Changing a Minibinder Against an Lrp/AsnC Ligand Binding Domain

The surface this binder covers is a set of β-strands and neighbouring loops, where hydrophobic and aromatic side chains lie alongside charged ones. It belongs to the target, an Lrp/AsnC ligand binding domain-containing protein from Chloroflexota. The binder is a 70-residue helical miniprotein that meets it mainly with its second and third helices.

Target sequence: MANKAYILVTTETALTQSVVKRLKEVHAVVDVHEVLGPYDIVVEIEAPTHEDLVAALRHDIRPIKGVTSTVTCTWL

Starting binder: SAERYIRIIESALRLVERHHGPGSAEARLARFLYDLTVRRLRAERSEEGRRRIARGYLSVARVLLARPPQ

Backbone model:
């Protein structure tokens, strides 16, 4: 079974929409929802392994221009 | 005060847990945010701020409840 996690993302104020757009291009990302603070975006990610989830967060999500912080809430 | 809003968001947490199961990724996210939101509600001095904080939690809960259960 695939591993699933939710990521809470905070963005620079002016860049939330561009971050949403870039997140939708990330392979591991299943869904992206803009929410009301204190976080700006809820991201659902899936990958074959826990290590793949960590790699997606580190290499594909955190480097997106405008992402100021991420919190990973759960691993299945 | 803060306790009223804590009961409201706890009700939302229970709905997420019932809908997806208490071990689900959705329930785990909702529990994590619940704990943080309780701290924010207790620190907030204004009723208007408490309402805003609770609405933030409920917006995430609504997103999670829109997802079909496993």
């Amino acid at each position: 079974m695939a591993n699933k996690a939710y990521i809470l993302v905070t963005t620079e104020t002016a860049l939330t929409q561009s971050v949403v757009k870039r997140l939708k291009e990330v392979h591991a990302v299943v869904d992206v929802h803009e929410v009301l603070g204190p976080y700006d975006i809820v991201v659902e990610i899936e990958a074959p392994t826990h290590e793949d989830l960590v790699a997606a967060l580190r290499h594909d999500i955190r480097p997106i221009k405008g992402v100021t912080s991420t919190v990973t809430c759960t691993w299945l | 005060s803060a306790e009223r809003y804590i009961r409201i968001i706890e009700s939302a947490l229970r709905l997420v847990e019932r809908h997806h199961g208490p071990g689900s990724a959705e329930a785990r996210l909702a529990r994590f945010l619940y704990d943080l939101t309780v701290r924010r509600l207790r620190a907030e001095r204004s009723e208007e701020g408490r309402r805003r904080i609770a609405r933030g939690y409920l917006s995430v809960a609504r997103v999670l409840l829109a997802r079909p259960p496993q």

All structures and outcomes here are computed estimates, and none has been measured. Each round makes one change to the baseline, the best design so far.

Round 1. Binder leucine 33, in helix 2, rests against target Leu8 and Tyr39. Does changing leucine 33 to phenylalanine favour binding or disfavour it? Prediction: it favours it. The ring keeps both contacts and also reaches target Pro38. A broad aromatic face probably covers this proline and tyrosine loop more fully than leucine can. Phe33 enters the baseline.

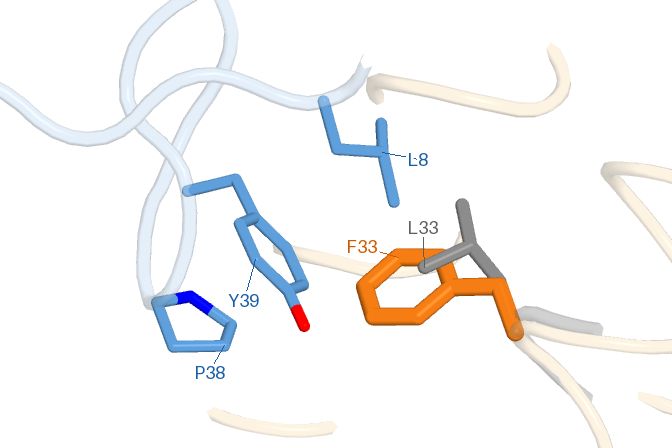
Leucine 33 to phenylalanine near target Leu8, Pro38 and Tyr39, with the old side chain gray, the new one orange and target residues blue. Each close-up shows one of several predicted models, with close polar atoms joined by dashes; only those that persist from model to model count as bonds in the text.

Round 2. Binder leucine 36, a turn further along helix 2, only grazes target Tyr39. Does changing leucine 36 to glutamate weaken or strengthen the association? Prediction: it strengthens it greatly. Glu36 lies against Tyr39 and hydrogen-bonds to it, although binder Phe33 loses touch with target Leu8. The gain likely comes from a side chain long enough to reach the tyrosine and polar enough to bond with it. Glu36 is carried forward alongside Phe33.

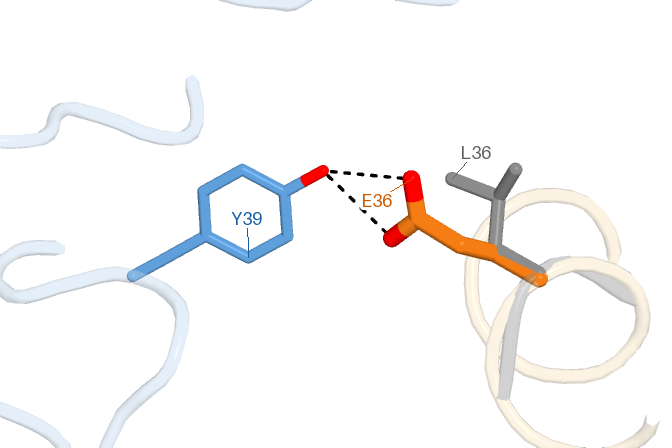
Leucine 36 to glutamate, shown with target Tyr39.

Round 3. Binder arginine 28, in helix 2, makes glancing contact with target Cys73 and Thr74. Is changing arginine 28 to glutamate favourable or unfavourable for binding? Prediction: neither; it looks neutral. Glu28 forms a hydrogen bond to Thr74, but at the rim of an interface such a bond may merely replace one to water. The baseline keeps Arg28.

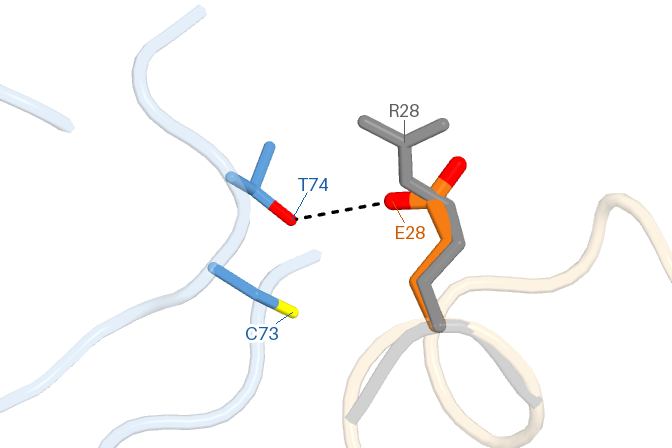
Arginine 28 to glutamate, beside target Cys73 and Thr74.

Round 4. Binder valine 60, in helix 3, sits against target Val35 and Val42. What is the verdict on valine 60 to glycine? Prediction: highly detrimental. The variant has no reliably modelled position on the target. Removing the side chain presumably leaves a hole in a hydrophobic contact, and glycine also tends to loosen helices. Val60 stays.

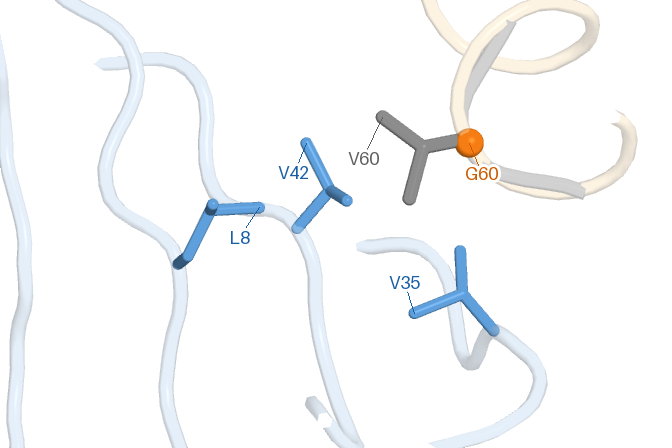
Valine 60 to glycine, overlaid on the baseline pose with target Leu8, Val35 and Val42.

Round 5. Binder leucine 64, in helix 3, leans on target Tyr6. Is the effect of leucine 64 to methionine on predicted affinity positive, negative or null? Prediction: strongly negative. Met64 still touches Tyr6, and binder Glu26 is no longer close to the like-charged target Glu44, so the contacts do not explain the loss. Perhaps flexible methionine fills this space less snugly than branched leucine. The change is dropped.

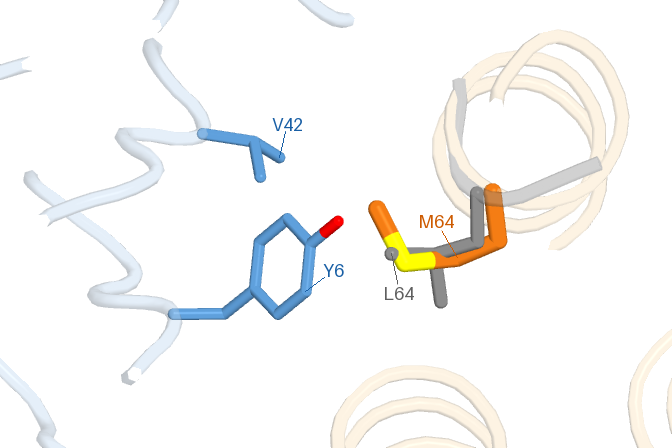
Leucine 64 to methionine, with target Tyr6 and Val42.

Round 6. Binder valine 60 is again the site, with its contacts to target Val35 and Val42. How does valine 60 to tyrosine compare with the baseline? Prediction: it probably underperforms by a wide margin. No dependable arrangement of the complex emerges. Taken with the glycine result, this suggests a snug hydrophobic recess that needs filling but has no room for a large ring. Val60 is retained.

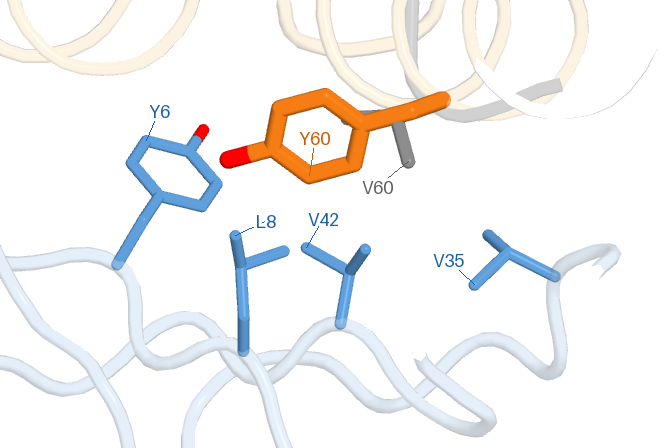
Valine 60 to tyrosine, superimposed on the baseline pose among target Tyr6, Leu8, Val35 and Val42.

Round 7. Binder alanine 25, in helix 2, nestles against target Lys4 and Tyr6. Does changing alanine 25 to tyrosine favour binding or disfavour it? Prediction: it disfavours it heavily. The binder's placement becomes uncertain. The helix seems to pass so close to the target here that a bulky side chain would push the two apart. The baseline is unchanged.

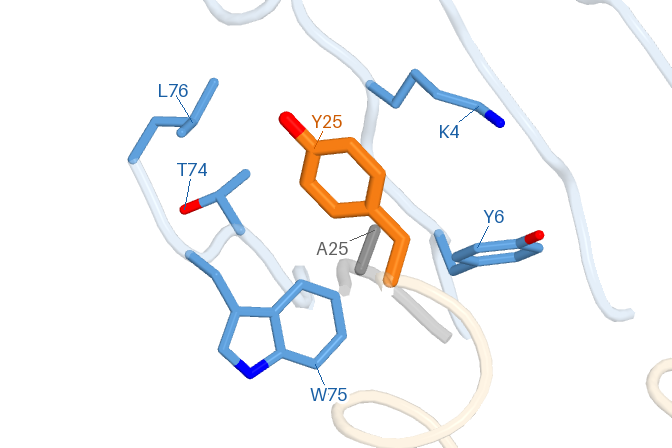
Alanine 25 to tyrosine, with target Lys4, Tyr6, Thr74, Trp75 and Leu76.

Round 8. Binder valine 63, in helix 3, contacts target His33 and Val42. Does changing valine 63 to tyrosine weaken or strengthen the association? Prediction: it appears to do neither. Tyr63 keeps both contacts, reaches target Tyr6 and hydrogen-bonds to target Asp31. Meanwhile binder Leu29 loses target Cys73, and binder Glu26 is no longer near target Glu44. There seems to be room for a ring, but gains and losses may cancel. Val63 remains.

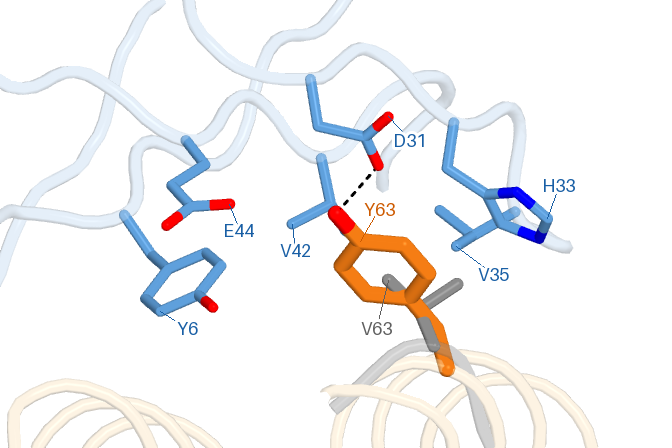
Valine 63 to tyrosine, amid target Tyr6, Asp31, His33, Val35, Val42 and Glu44.

Round 9. Binder alanine 25 presents its methyl group to target Lys4 and Tyr6. Is changing alanine 25 to serine favourable or unfavourable for binding? Prediction: unfavourable. Ser25 still touches Tyr6 and trades packing against Lys4 for a hydrogen bond to its backbone, while binder Glu26 again sits away from target Glu44. The new bond may not repay the cost of taking a hydroxyl out of water into a tight space. Ala25 is kept.

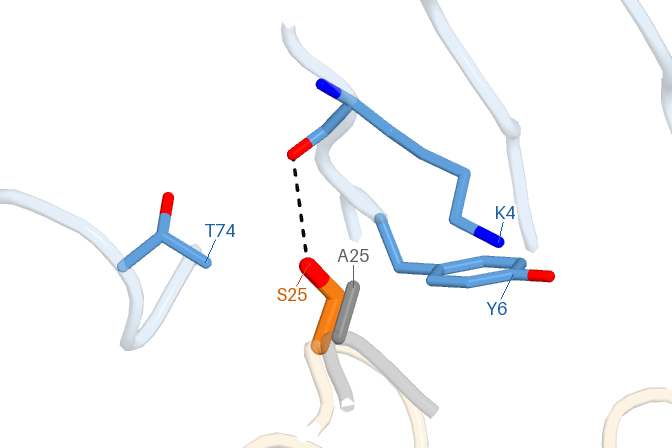
Alanine 25 to serine, next to target Lys4, Tyr6 and Thr74.

Round 10. Binder leucine 29, in helix 2, fits among target Tyr6, Leu8 and Cys73. What is the verdict on leucine 29 to phenylalanine? Prediction: severely detrimental. The variant does not settle into a trustworthy bound model. The same substitution helps at binder position 33, beside a loop, but this site is probably too enclosed for a rigid ring. Leu29 stays.

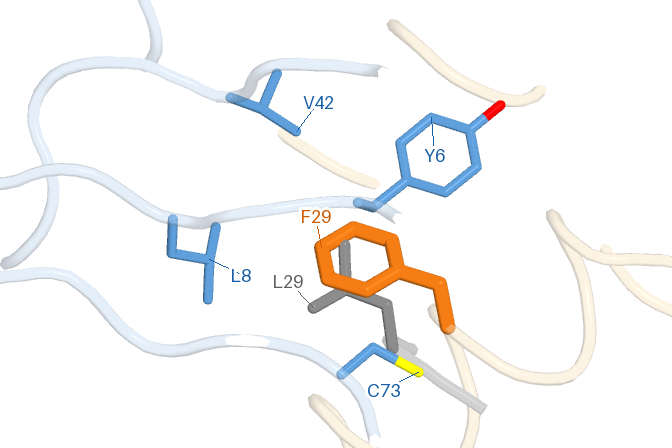
Leucine 29 to phenylalanine, with target Tyr6, Leu8, Val42 and Cys73.

Round 11. Binder arginine 40, in helix 2, lies against target Pro38. Is the effect of arginine 40 to serine on predicted affinity positive, negative or null? Prediction: sharply negative. The complex can no longer be modelled with confidence. Arginine's long side chain may cover the proline in a way serine cannot, though one lost contact hardly accounts for so large a drop. The change is discarded.

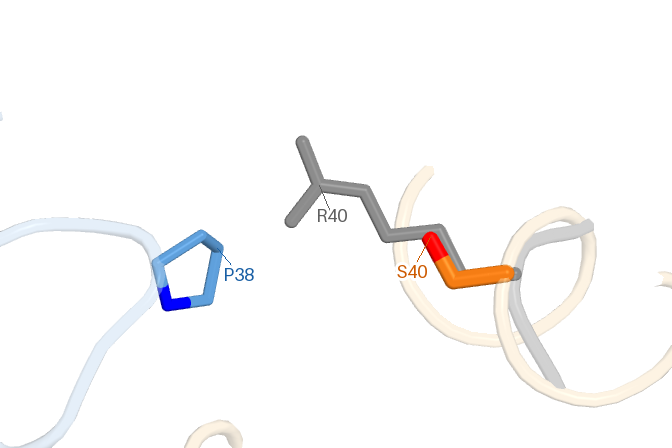
Arginine 40 to serine, laid over the baseline pose near target Pro38.

Round 12. Binder alanine 25, in contact with target Lys4 and Tyr6, is changed once more. How does alanine 25 to glycine compare with the baseline? Prediction: it probably falls far short. Gly25 loses both contacts and only brushes target Cys73 and Trp75. Binder Glu26 picks up Trp75 and leaves target Glu44, and binder Phe32 loses Cys73, which suggests that the helix shifts. With tyrosine, serine and glycine all faring worse, a methyl group appears to be the fit here, and Ala25 stays.

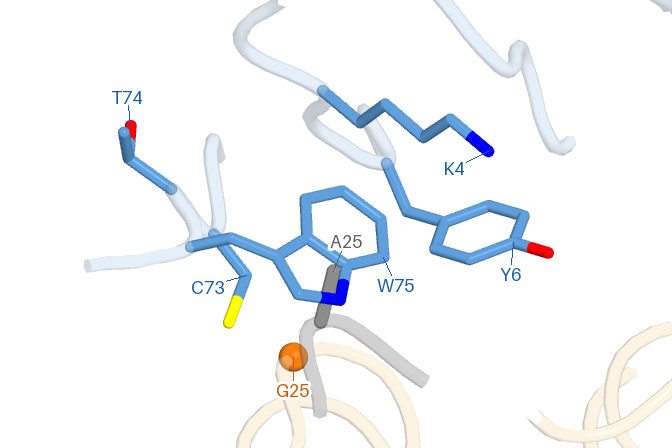
Alanine 25 to glycine, with target Lys4, Tyr6, Cys73, Thr74 and Trp75.

Round 13. Binder histidine 19, in helix 1, has no consistent contact with the target. Does changing histidine 19 to arginine favour binding or disfavour it? Prediction: it favours it. Arg19 makes no consistent contact either, and binder Leu29 loses target Cys73, so the contacts offer no explanation. An indirect effect on the binder's fold or charge is possible. Arg19 joins Phe33 and Glu36 in the baseline.

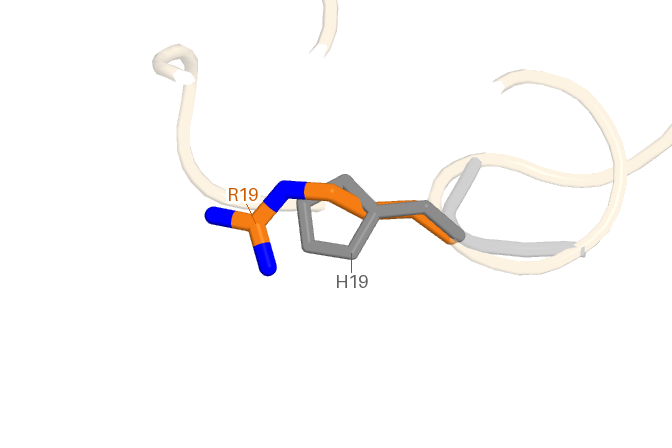
Histidine 19 to arginine, with no target residue near enough to draw.

Round 14. Binder serine 59, in helix 3, touches target Leu36 and hydrogen-bonds to its backbone. Does changing serine 59 to valine weaken or strengthen the association? Prediction: it weakens it greatly. No convincing bound arrangement is found. Valine has no hydroxyl to make that bond, and its branched side chain may also crowd the target's loop. Ser59 is retained.

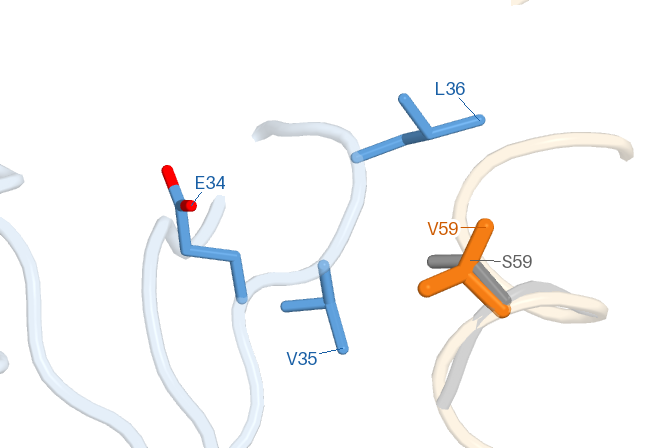
Serine 59 to valine, overlaid on the baseline pose with target Glu34, Val35 and Leu36.

Round 15. Binder tyrosine 57, in helix 3, makes no lasting contact with the target. Is changing tyrosine 57 to phenylalanine favourable or unfavourable for binding? Prediction: neither; it looks neutral. Phe57 also stays clear of the target, and the ring presumably serves the binder equally well without its hydroxyl. The baseline keeps Tyr57.

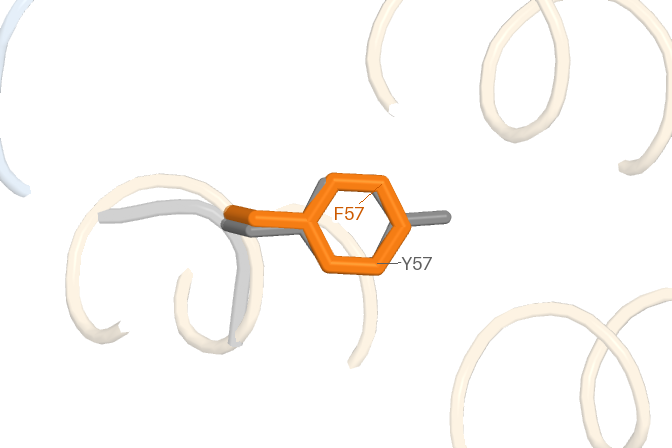
Tyrosine 57 to phenylalanine, with no target residue close enough to show.

Round 16. Binder glutamate 36, in helix 2, rests on target Tyr39 and hydrogen-bonds to it. What is the verdict on glutamate 36 to aspartate? Prediction: detrimental. Asp36 loses the bond and only skims Tyr39, and although binder Leu29 regains target Cys73, that does not compensate. Aspartate has the same charge but is one carbon shorter, so reach seems to matter as well as polarity. Glu36 stays.

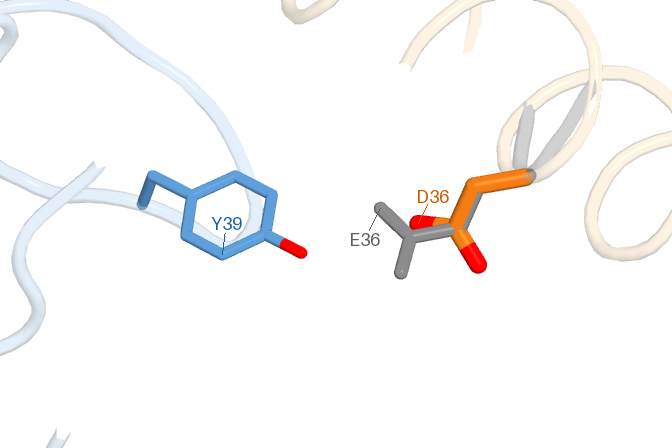
Glutamate 36 to aspartate, beside target Tyr39.

The best design overall is the one from round 13, combining leucine 33 to phenylalanine, leucine 36 to glutamate and histidine 19 to arginine. It is predicted to bind far better than the starting binder, with a confidently modelled interface.

Final binder: SAERYIRIIESALRLVERRHGPGSAEARLARFFYDETVRRLRAERSEEGRRRIARGYLSVARVLLARPPQ

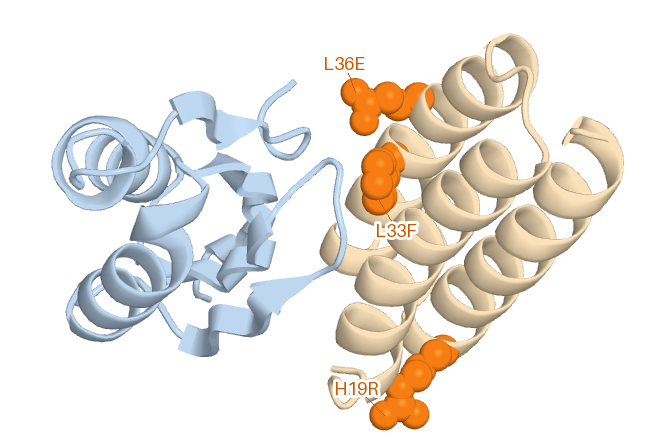
The whole final complex, with the target pale blue, the binder pale orange and the side chains that differ from the start as orange spheres.

On the target's strands, the predictions favour close-fitting nonpolar side chains: binder Ala25 against target Lys4 and Tyr6, Leu29 against Tyr6 and Leu8, Val60 against Leu8, Val35 and Val42, and Leu64 against Tyr6. At the target's loop they favour an aromatic ring at binder position 33 over Pro38 and Tyr39, a glutamate at 36 that reaches Tyr39, arginine at 40 on Pro38, and serine at 59 bonded to the backbone of target Leu36. Binder Arg19 is favoured for reasons that remain unclear.

The model also holds salt bridges from binder Glu26 to target Lys4 and from binder Arg67 to target Asp31 and Glu44. Binder Phe32 covers target Val71 and Cys73, and binder Arg55 touches target Leu36. None of these four binder residues is varied, so their importance is untested.

The predictions argue against rings at binder positions 25, 29 and 60, glycine at 25 or 60, serine at 25, methionine at 64, valine at 59 and shorter side chains at 36 or 40. An added hydrogen bond alone is no guarantee, since those at 28 and 63 bring no predicted gain. This target appears to reward a precise fit on its strands and well-placed contacts with the loop beside them.